# Substitutions in a minibinder against a DUF4325 domain-containing protein

Target sequence: MVEINICDDFTDTPGARTYDDGEFSGQEFYDKILLPKYEEALKKKVKLQIDLDGTYGYASSFLNEAFSRLGNKYKPNEVWDNLILISNEVPKYIDKIKEYIYEKRK

Starting binder sequence: SRYRPVTFSVDPLPDGRLDVRLEEDGEVLSREIFTVEEFFADAPRFAARVLALVPRPEKGRILLRAYLTDVRKNPRRSVSFELPVPRGPRQ

The predicted pose of the binder on its target:
Amino acid sequence: MVEINICDDFTDTPGARTYDDGEFSGQEFYDKILLPKYEEALKKKVKLQIDLDGTYGYASSFLNEAFSRLGNKYKPNEVWDNLILISNEVPKYIDKIKEYIYEKRK
Amino acid sequence: SRYRPVTFSVDPLPDGRLDVRLEEDGEVLSREIFTVEEFFADAPRFAARVLALVPRPEKGRILLRAYLTDVRKNPRRSVSFELPVPRGPRQ
């Protein structure tokens, strides 16, 4: 099983968008954790489970940067089908992440 | 559900103004339309209102600062900031 727990594995205050905006950004999360774990899951032919619970919340900037990068690198429909999202504290984050996966980047 | 969300949303309008909403547990507490200049002139007051609604203001400030930075850099993007407020003790 390939898993990410954002609170435990990265930060409990996921807000910054890019490296320029501060530590523990969505760009850093993508580069160091999300993309490598996603590619490991593809290689193993399993879904990637991401647990969003336990933080002090998420800024849309963090989620948008990380997941739009993933959806731009791979086909959005395939990304969506290959993720298992856990967000019991704020179920709406699942809808937001789907939106960001399908967002086109320049 | 286990939480009551506090949400602060900024949505750009076609004319370039900002539709600013503060919500708690699905209820709109305030909604106001600002020019971009007006919004950032009043940003400290908006921050104080958001931080008064959350249990850990120091953590909320980190997230809110990141959020407001994103509004400034990407004014044509709809952005939101949502914090879970626990219904019971955090463990």

All structures were computed rather than measured, so every effect on binding is a prediction.

## The N-terminus and helix 2

With R2N, predicted affinity for the target stayed about the same. Neither arginine nor asparagine made a steady target contact from this binder loop, and the starting design remained the baseline.

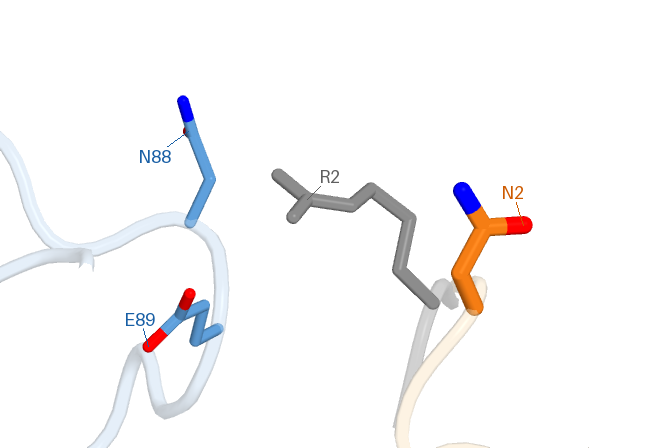
R2N near target N88 and E89, with the old side chain in gray, the new one in orange and target residues in blue. Only one of the repeated predictions is pictured each time, with dashes for its possible hydrogen bonds; only those that persist from model to model count as bonds in the text.

Modeled engagement of the target by the A66K variant waned. In helix 2, alanine had rested against target G15. Lysine kept that contact, reached target A16 and hydrogen-bonded to the backbone of target T13. Despite these additions, a long, charged side chain may have been costly to fit so close to the target loop.

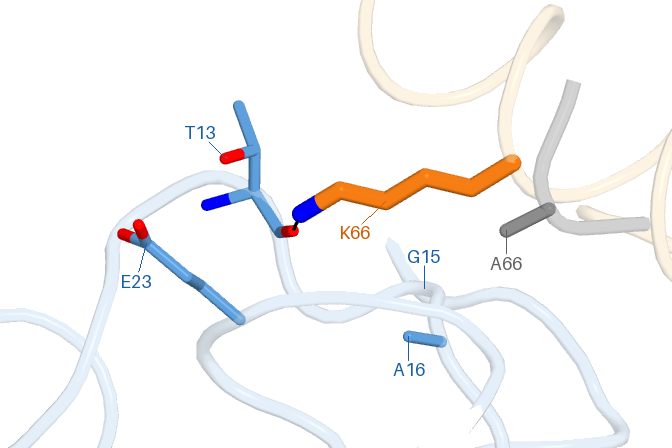
A66K with target T13, G15, A16 and E23.

## Strand 4 and the adjoining helix and loop

The F81I variant seemed, in the model, to bind far more strongly than the baseline. Phenylalanine in strand 4 had only grazed target Y58 and A59, whereas isoleucine packed against A59. Next door, binder E82 gained a backbone hydrogen bond with target Y58 and packing against target Y93. Beta-branched side chains favor extended backbones, so isoleucine may have helped align the strand with the target. F81I was carried forward.

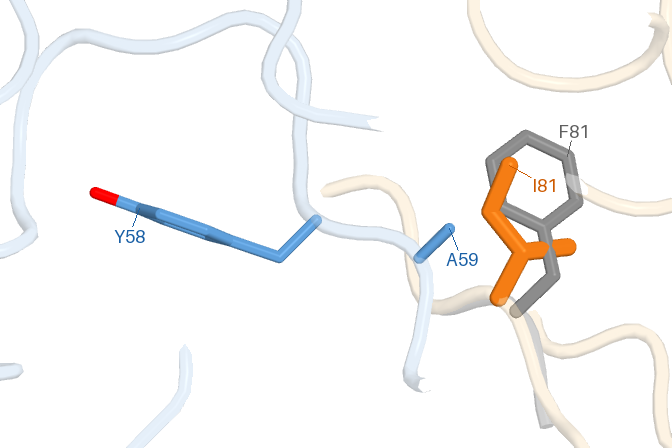
F81I with target Y58 and A59.

Once the binder acquired S80H, the complex was predicted to be less stable. Histidine preserved the backbone hydrogen bonds between this strand 4 position and target S60, and added packing against target S60 and K96. The contacts did not explain the decline.

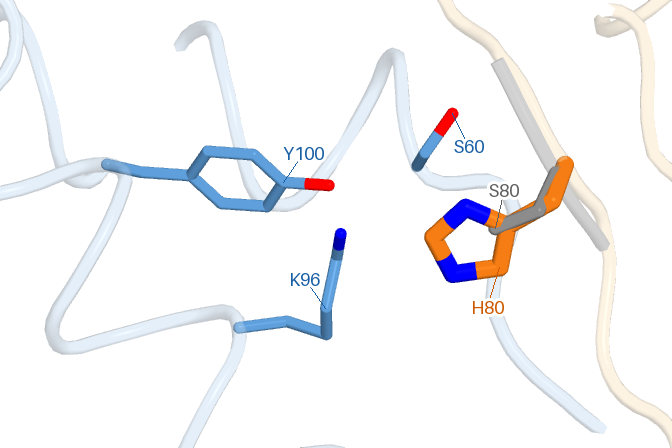
S80H with target S60, K96 and Y100.

When L63R was assessed, the binder fell far below the baseline in predicted binding. From helix 2, leucine had nestled among target T13, P14, Y56 and G57. Arginine reached target G15 and hydrogen-bonded to the Y56 backbone but gave up P14 and G57, while binder K59 and I62 also lost packing. This largely nonpolar patch probably accommodated a charged group poorly.

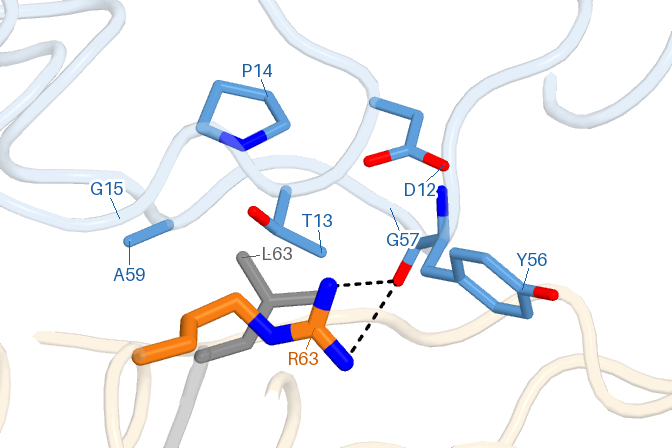
L63R with target residues including T13, P14, G15, Y56 and G57.

When S80P was tried, binding dropped sharply, according to the model. The backbone hydrogen bonds to target S60 disappeared, as did the one between binder E82 and target Y58. Proline lacks an amide hydrogen and restricts backbone geometry, which likely disrupted pairing along the strand.

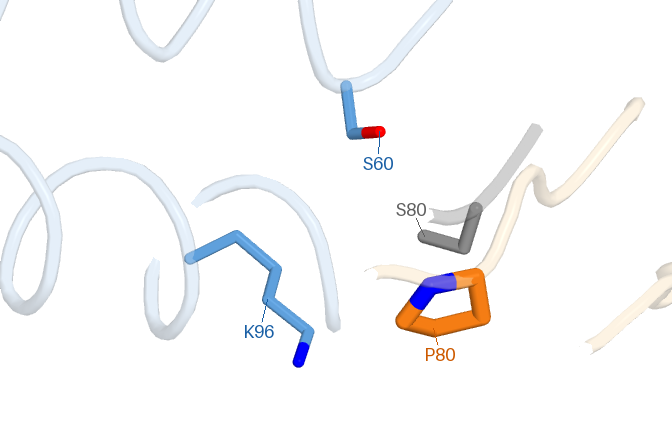
S80P with target S60 and K96.

With R77P, expected affinity decreased greatly. In the loop before strand 4, arginine had formed a salt bridge with target E103 and a hydrogen bond to target N64, despite lying near the like-charged target R17. The variant could not be placed reliably on the target, so lost polar contacts and a stiffened loop were only possible explanations.

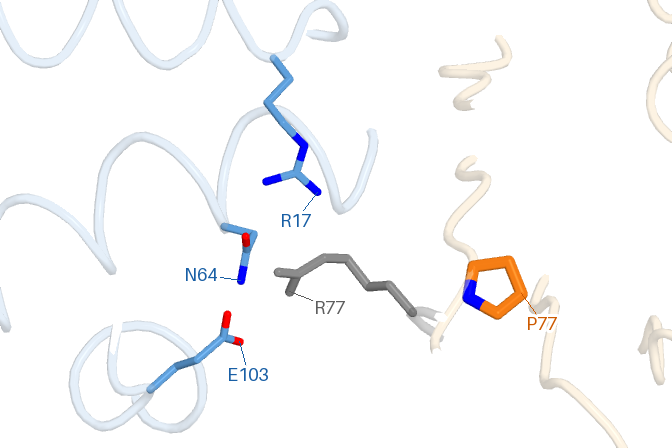
R77P laid onto the baseline's pose, with target R17, N64 and E103.

Predicted engagement by the S80D variant weakened severely. Serine's backbone had paired with target S60, but no dependable binding arrangement emerged with aspartate. Its low preference for strands, or the cost of burying its charge, may have contributed.

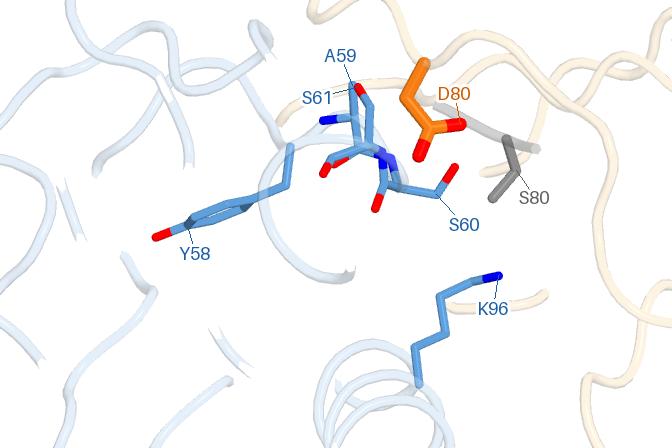
S80D laid onto the baseline's pose, with target Y58, A59, S60, S61 and K96.

The V79S variant appeared to bind more strongly than the baseline in the prediction. Valine and serine alike only brushed target S60 from strand 4. Elsewhere, binder Y67 gained packing against target A59, and binder D70 against target R17, although D70 also approached the like-charged target D21. The benefit was therefore probably indirect. V79S joined F81I in the baseline.

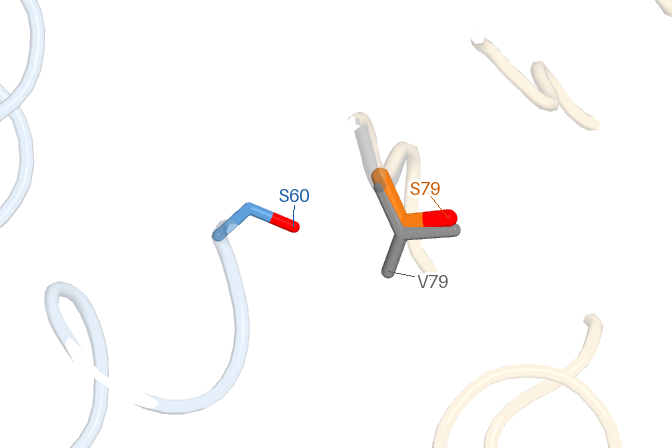
V79S with target S60.

## Strands 1 and 4

With Y3G in the binder, the computed complex was less stable. Tyrosine in strand 1 had lain against target E89 and hydrogen-bonded to it, whereas glycine hardly reached it. Binder P84 also lost its packing against E89, and binder R77 its hydrogen bond to target N64. The ring and hydroxyl may have helped secure this edge of the interface.

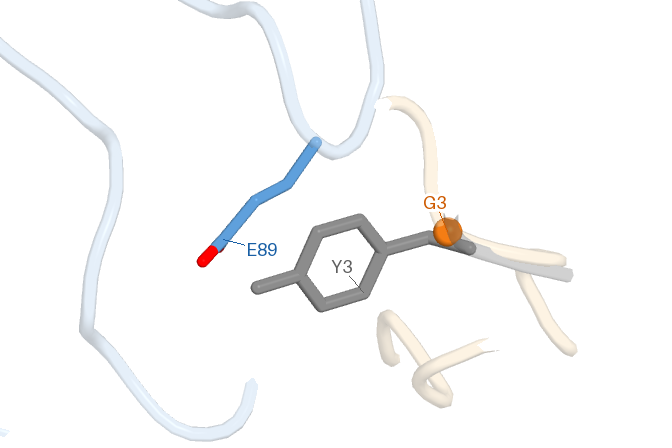
Y3G with target E89.

Assessed again, now alongside V79S, S80H performed like the baseline in predicted binding. Histidine retained the backbone bonds to target S60 and replaced serine's hydrogen bond to target K96 with packing against both residues. Its effect thus appeared to depend on the surrounding sequence, and serine was kept.

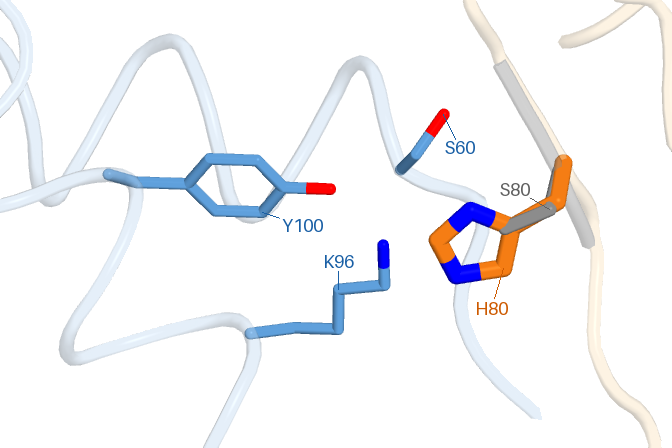
S80H in the V79S background, with target S60, K96 and Y100.

## Charged residues of helix 2

When D70A was tried, modeled binding dropped. Aspartate had formed a salt bridge with target R17 and packed against target R17 and S61, both of which alanine scarcely contacted. Binder S80 also lost its hydrogen bond to target K96. These losses apparently outweighed any relief from removing a negative charge near target D21.

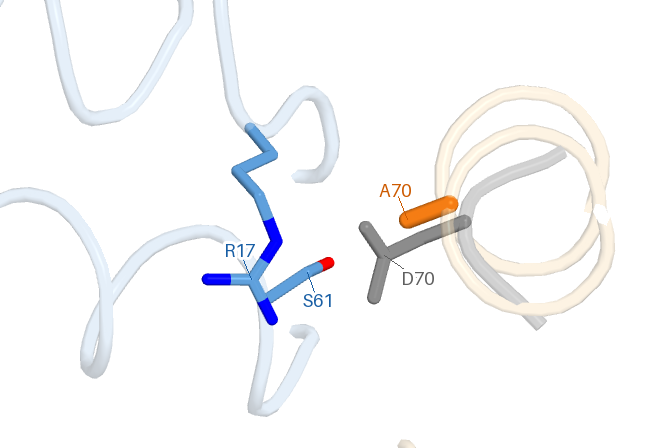
D70A with target R17 and S61.

With K59Y, affinity was predicted to stay about level. Tyrosine maintained lysine's packing against target T13 and Y56 but lost the salt bridge with target D12, and binder R56 no longer hydrogen-bonded to target Y56. This suggested that packing mattered more than charge here. The baseline kept lysine.

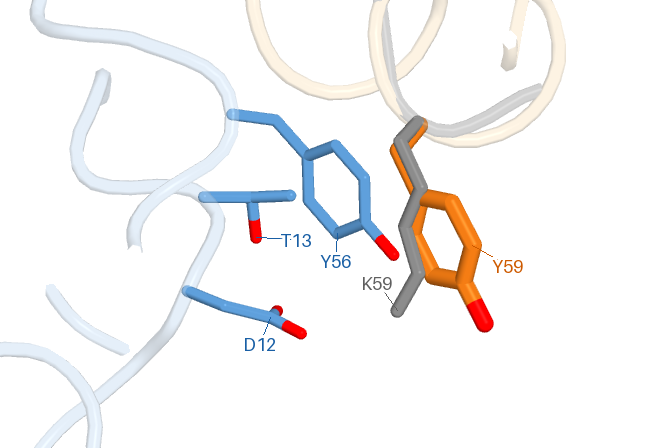
K59Y with target D12, T13 and Y56.

## Packing along strand 4 and helix 2

Computed engagement by the P84I variant persisted essentially unchanged. Like proline, isoleucine sat against target E89 and V90. It added packing and a backbone hydrogen bond with target Y56, while binder E82 lost its backbone hydrogen bond to target Y93 and formed a different one. The contacts did not show why no net gain followed, and proline stayed.

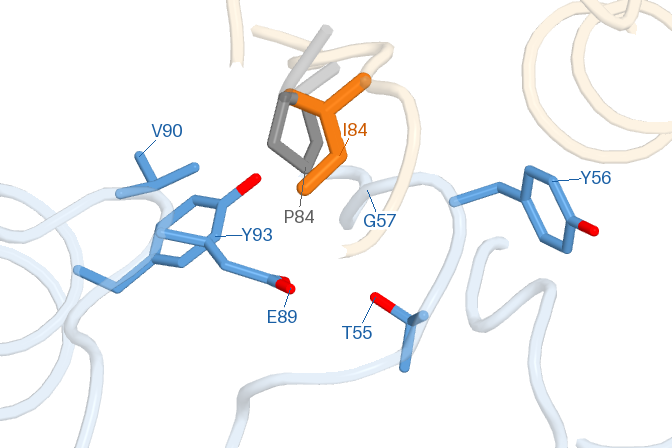
P84I with target T55, Y56, G57, E89, V90 and Y93.

The I81N variant seemed to bind less strongly than the baseline in the model. Asparagine made only glancing contacts where isoleucine had packed against target A59. Binder Y67 also lost its packing against A59, and binder E82 lost the contacts with target Y58 and Y93 that had accompanied F81I. Together with the phenylalanine result, this pointed to a preference for a compact, branched, nonpolar side chain.

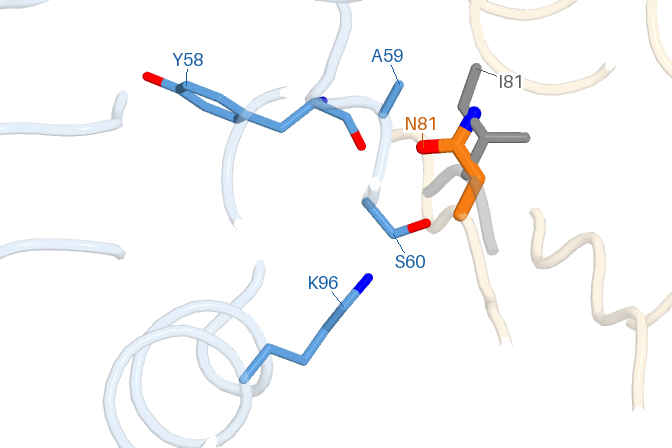
I81N with target Y58, A59, S60 and K96.

Once the binder acquired Y67L, the complex was predicted to be more stable. Tyrosine in helix 2 had leaned on target A59, whereas leucine made no persistent target contact. Along the helix, binder L63 exchanged target P14 and Y56 for Y58, binder A66 lost target A16, and binder T69 and K73 gained packing against target D21. The smaller side chain may have let the helix settle more favorably. Y67L was carried forward.

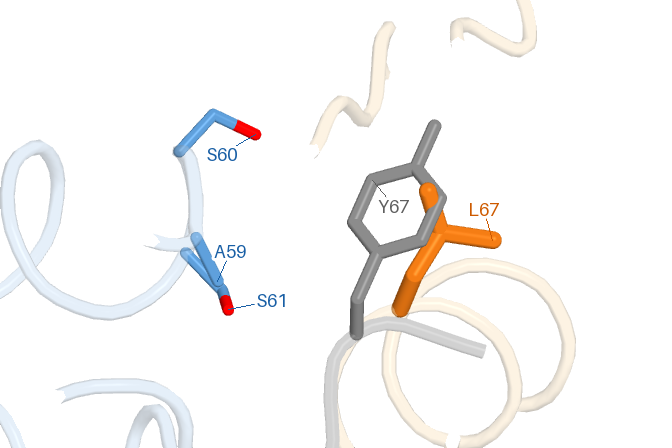
Y67L with target A59, S60 and S61.

When I62K was assessed, the binder roughly matched the baseline in predicted affinity. Both residues packed against target T13 from helix 2, with lysine's aliphatic stem plausibly standing in for isoleucine. The substitution was not retained.

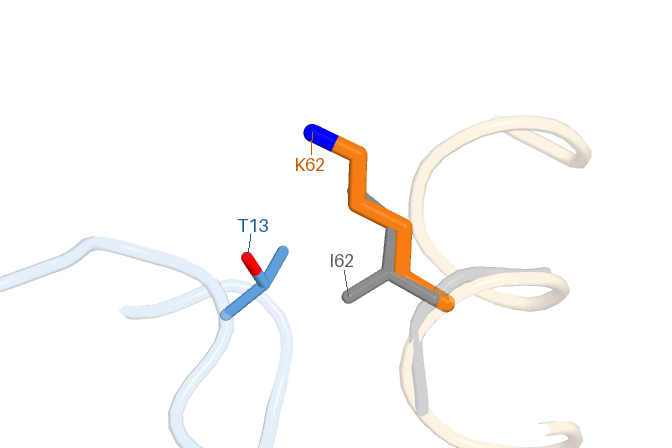
I62K with target T13.

## The interface as a whole

The best design combined F81I, V79S and Y67L. Its interface was modeled with confidence, and its predicted binding was far better than that of the starting design.

Final binder sequence: SRYRPVTFSVDPLPDGRLDVRLEEDGEVLSREIFTVEEFFADAPRFAARVLALVPRPEKGRILLRALLTDVRKNPRRSSSIELPVPRGPRQ

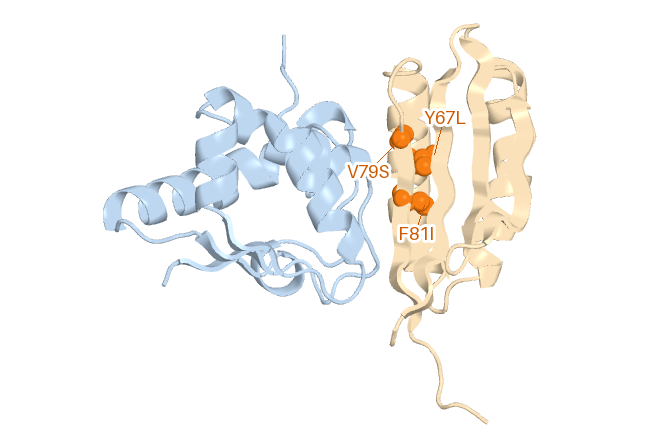
The final complex, with the target in pale blue, the binder in pale orange and side chains that differ from the start as orange spheres.

The predictions favored a binder whose strand 4 paired with the target backbone, joining binder S80 to target S60 and binder E82 to target Y58, with isoleucine between them covering target A59. On helix 2, they favored nonpolar leucine at position 63, small alanine at 66 against target G15, and acidic aspartate at 70 opposite target R17. At the flanks, binder Y3 supplied a ring against target E89, and binder R77 a positive charge for target E103. Serine at binder position 79 and leucine at 67 were preferred despite little direct contact, while positions 59, 62 and 84 tolerated the alternatives tried.

In the binder, the predictions argued against proline at 77 or 80, aspartate at 80, long cationic side chains at 63 or 66, phenylalanine or asparagine at 81, and trimming the side chains at 3 or 70. Histidine at 80 was neutral at best. Overall, they favored intact backbone pairing and well-fitted side chains over added contacts alone.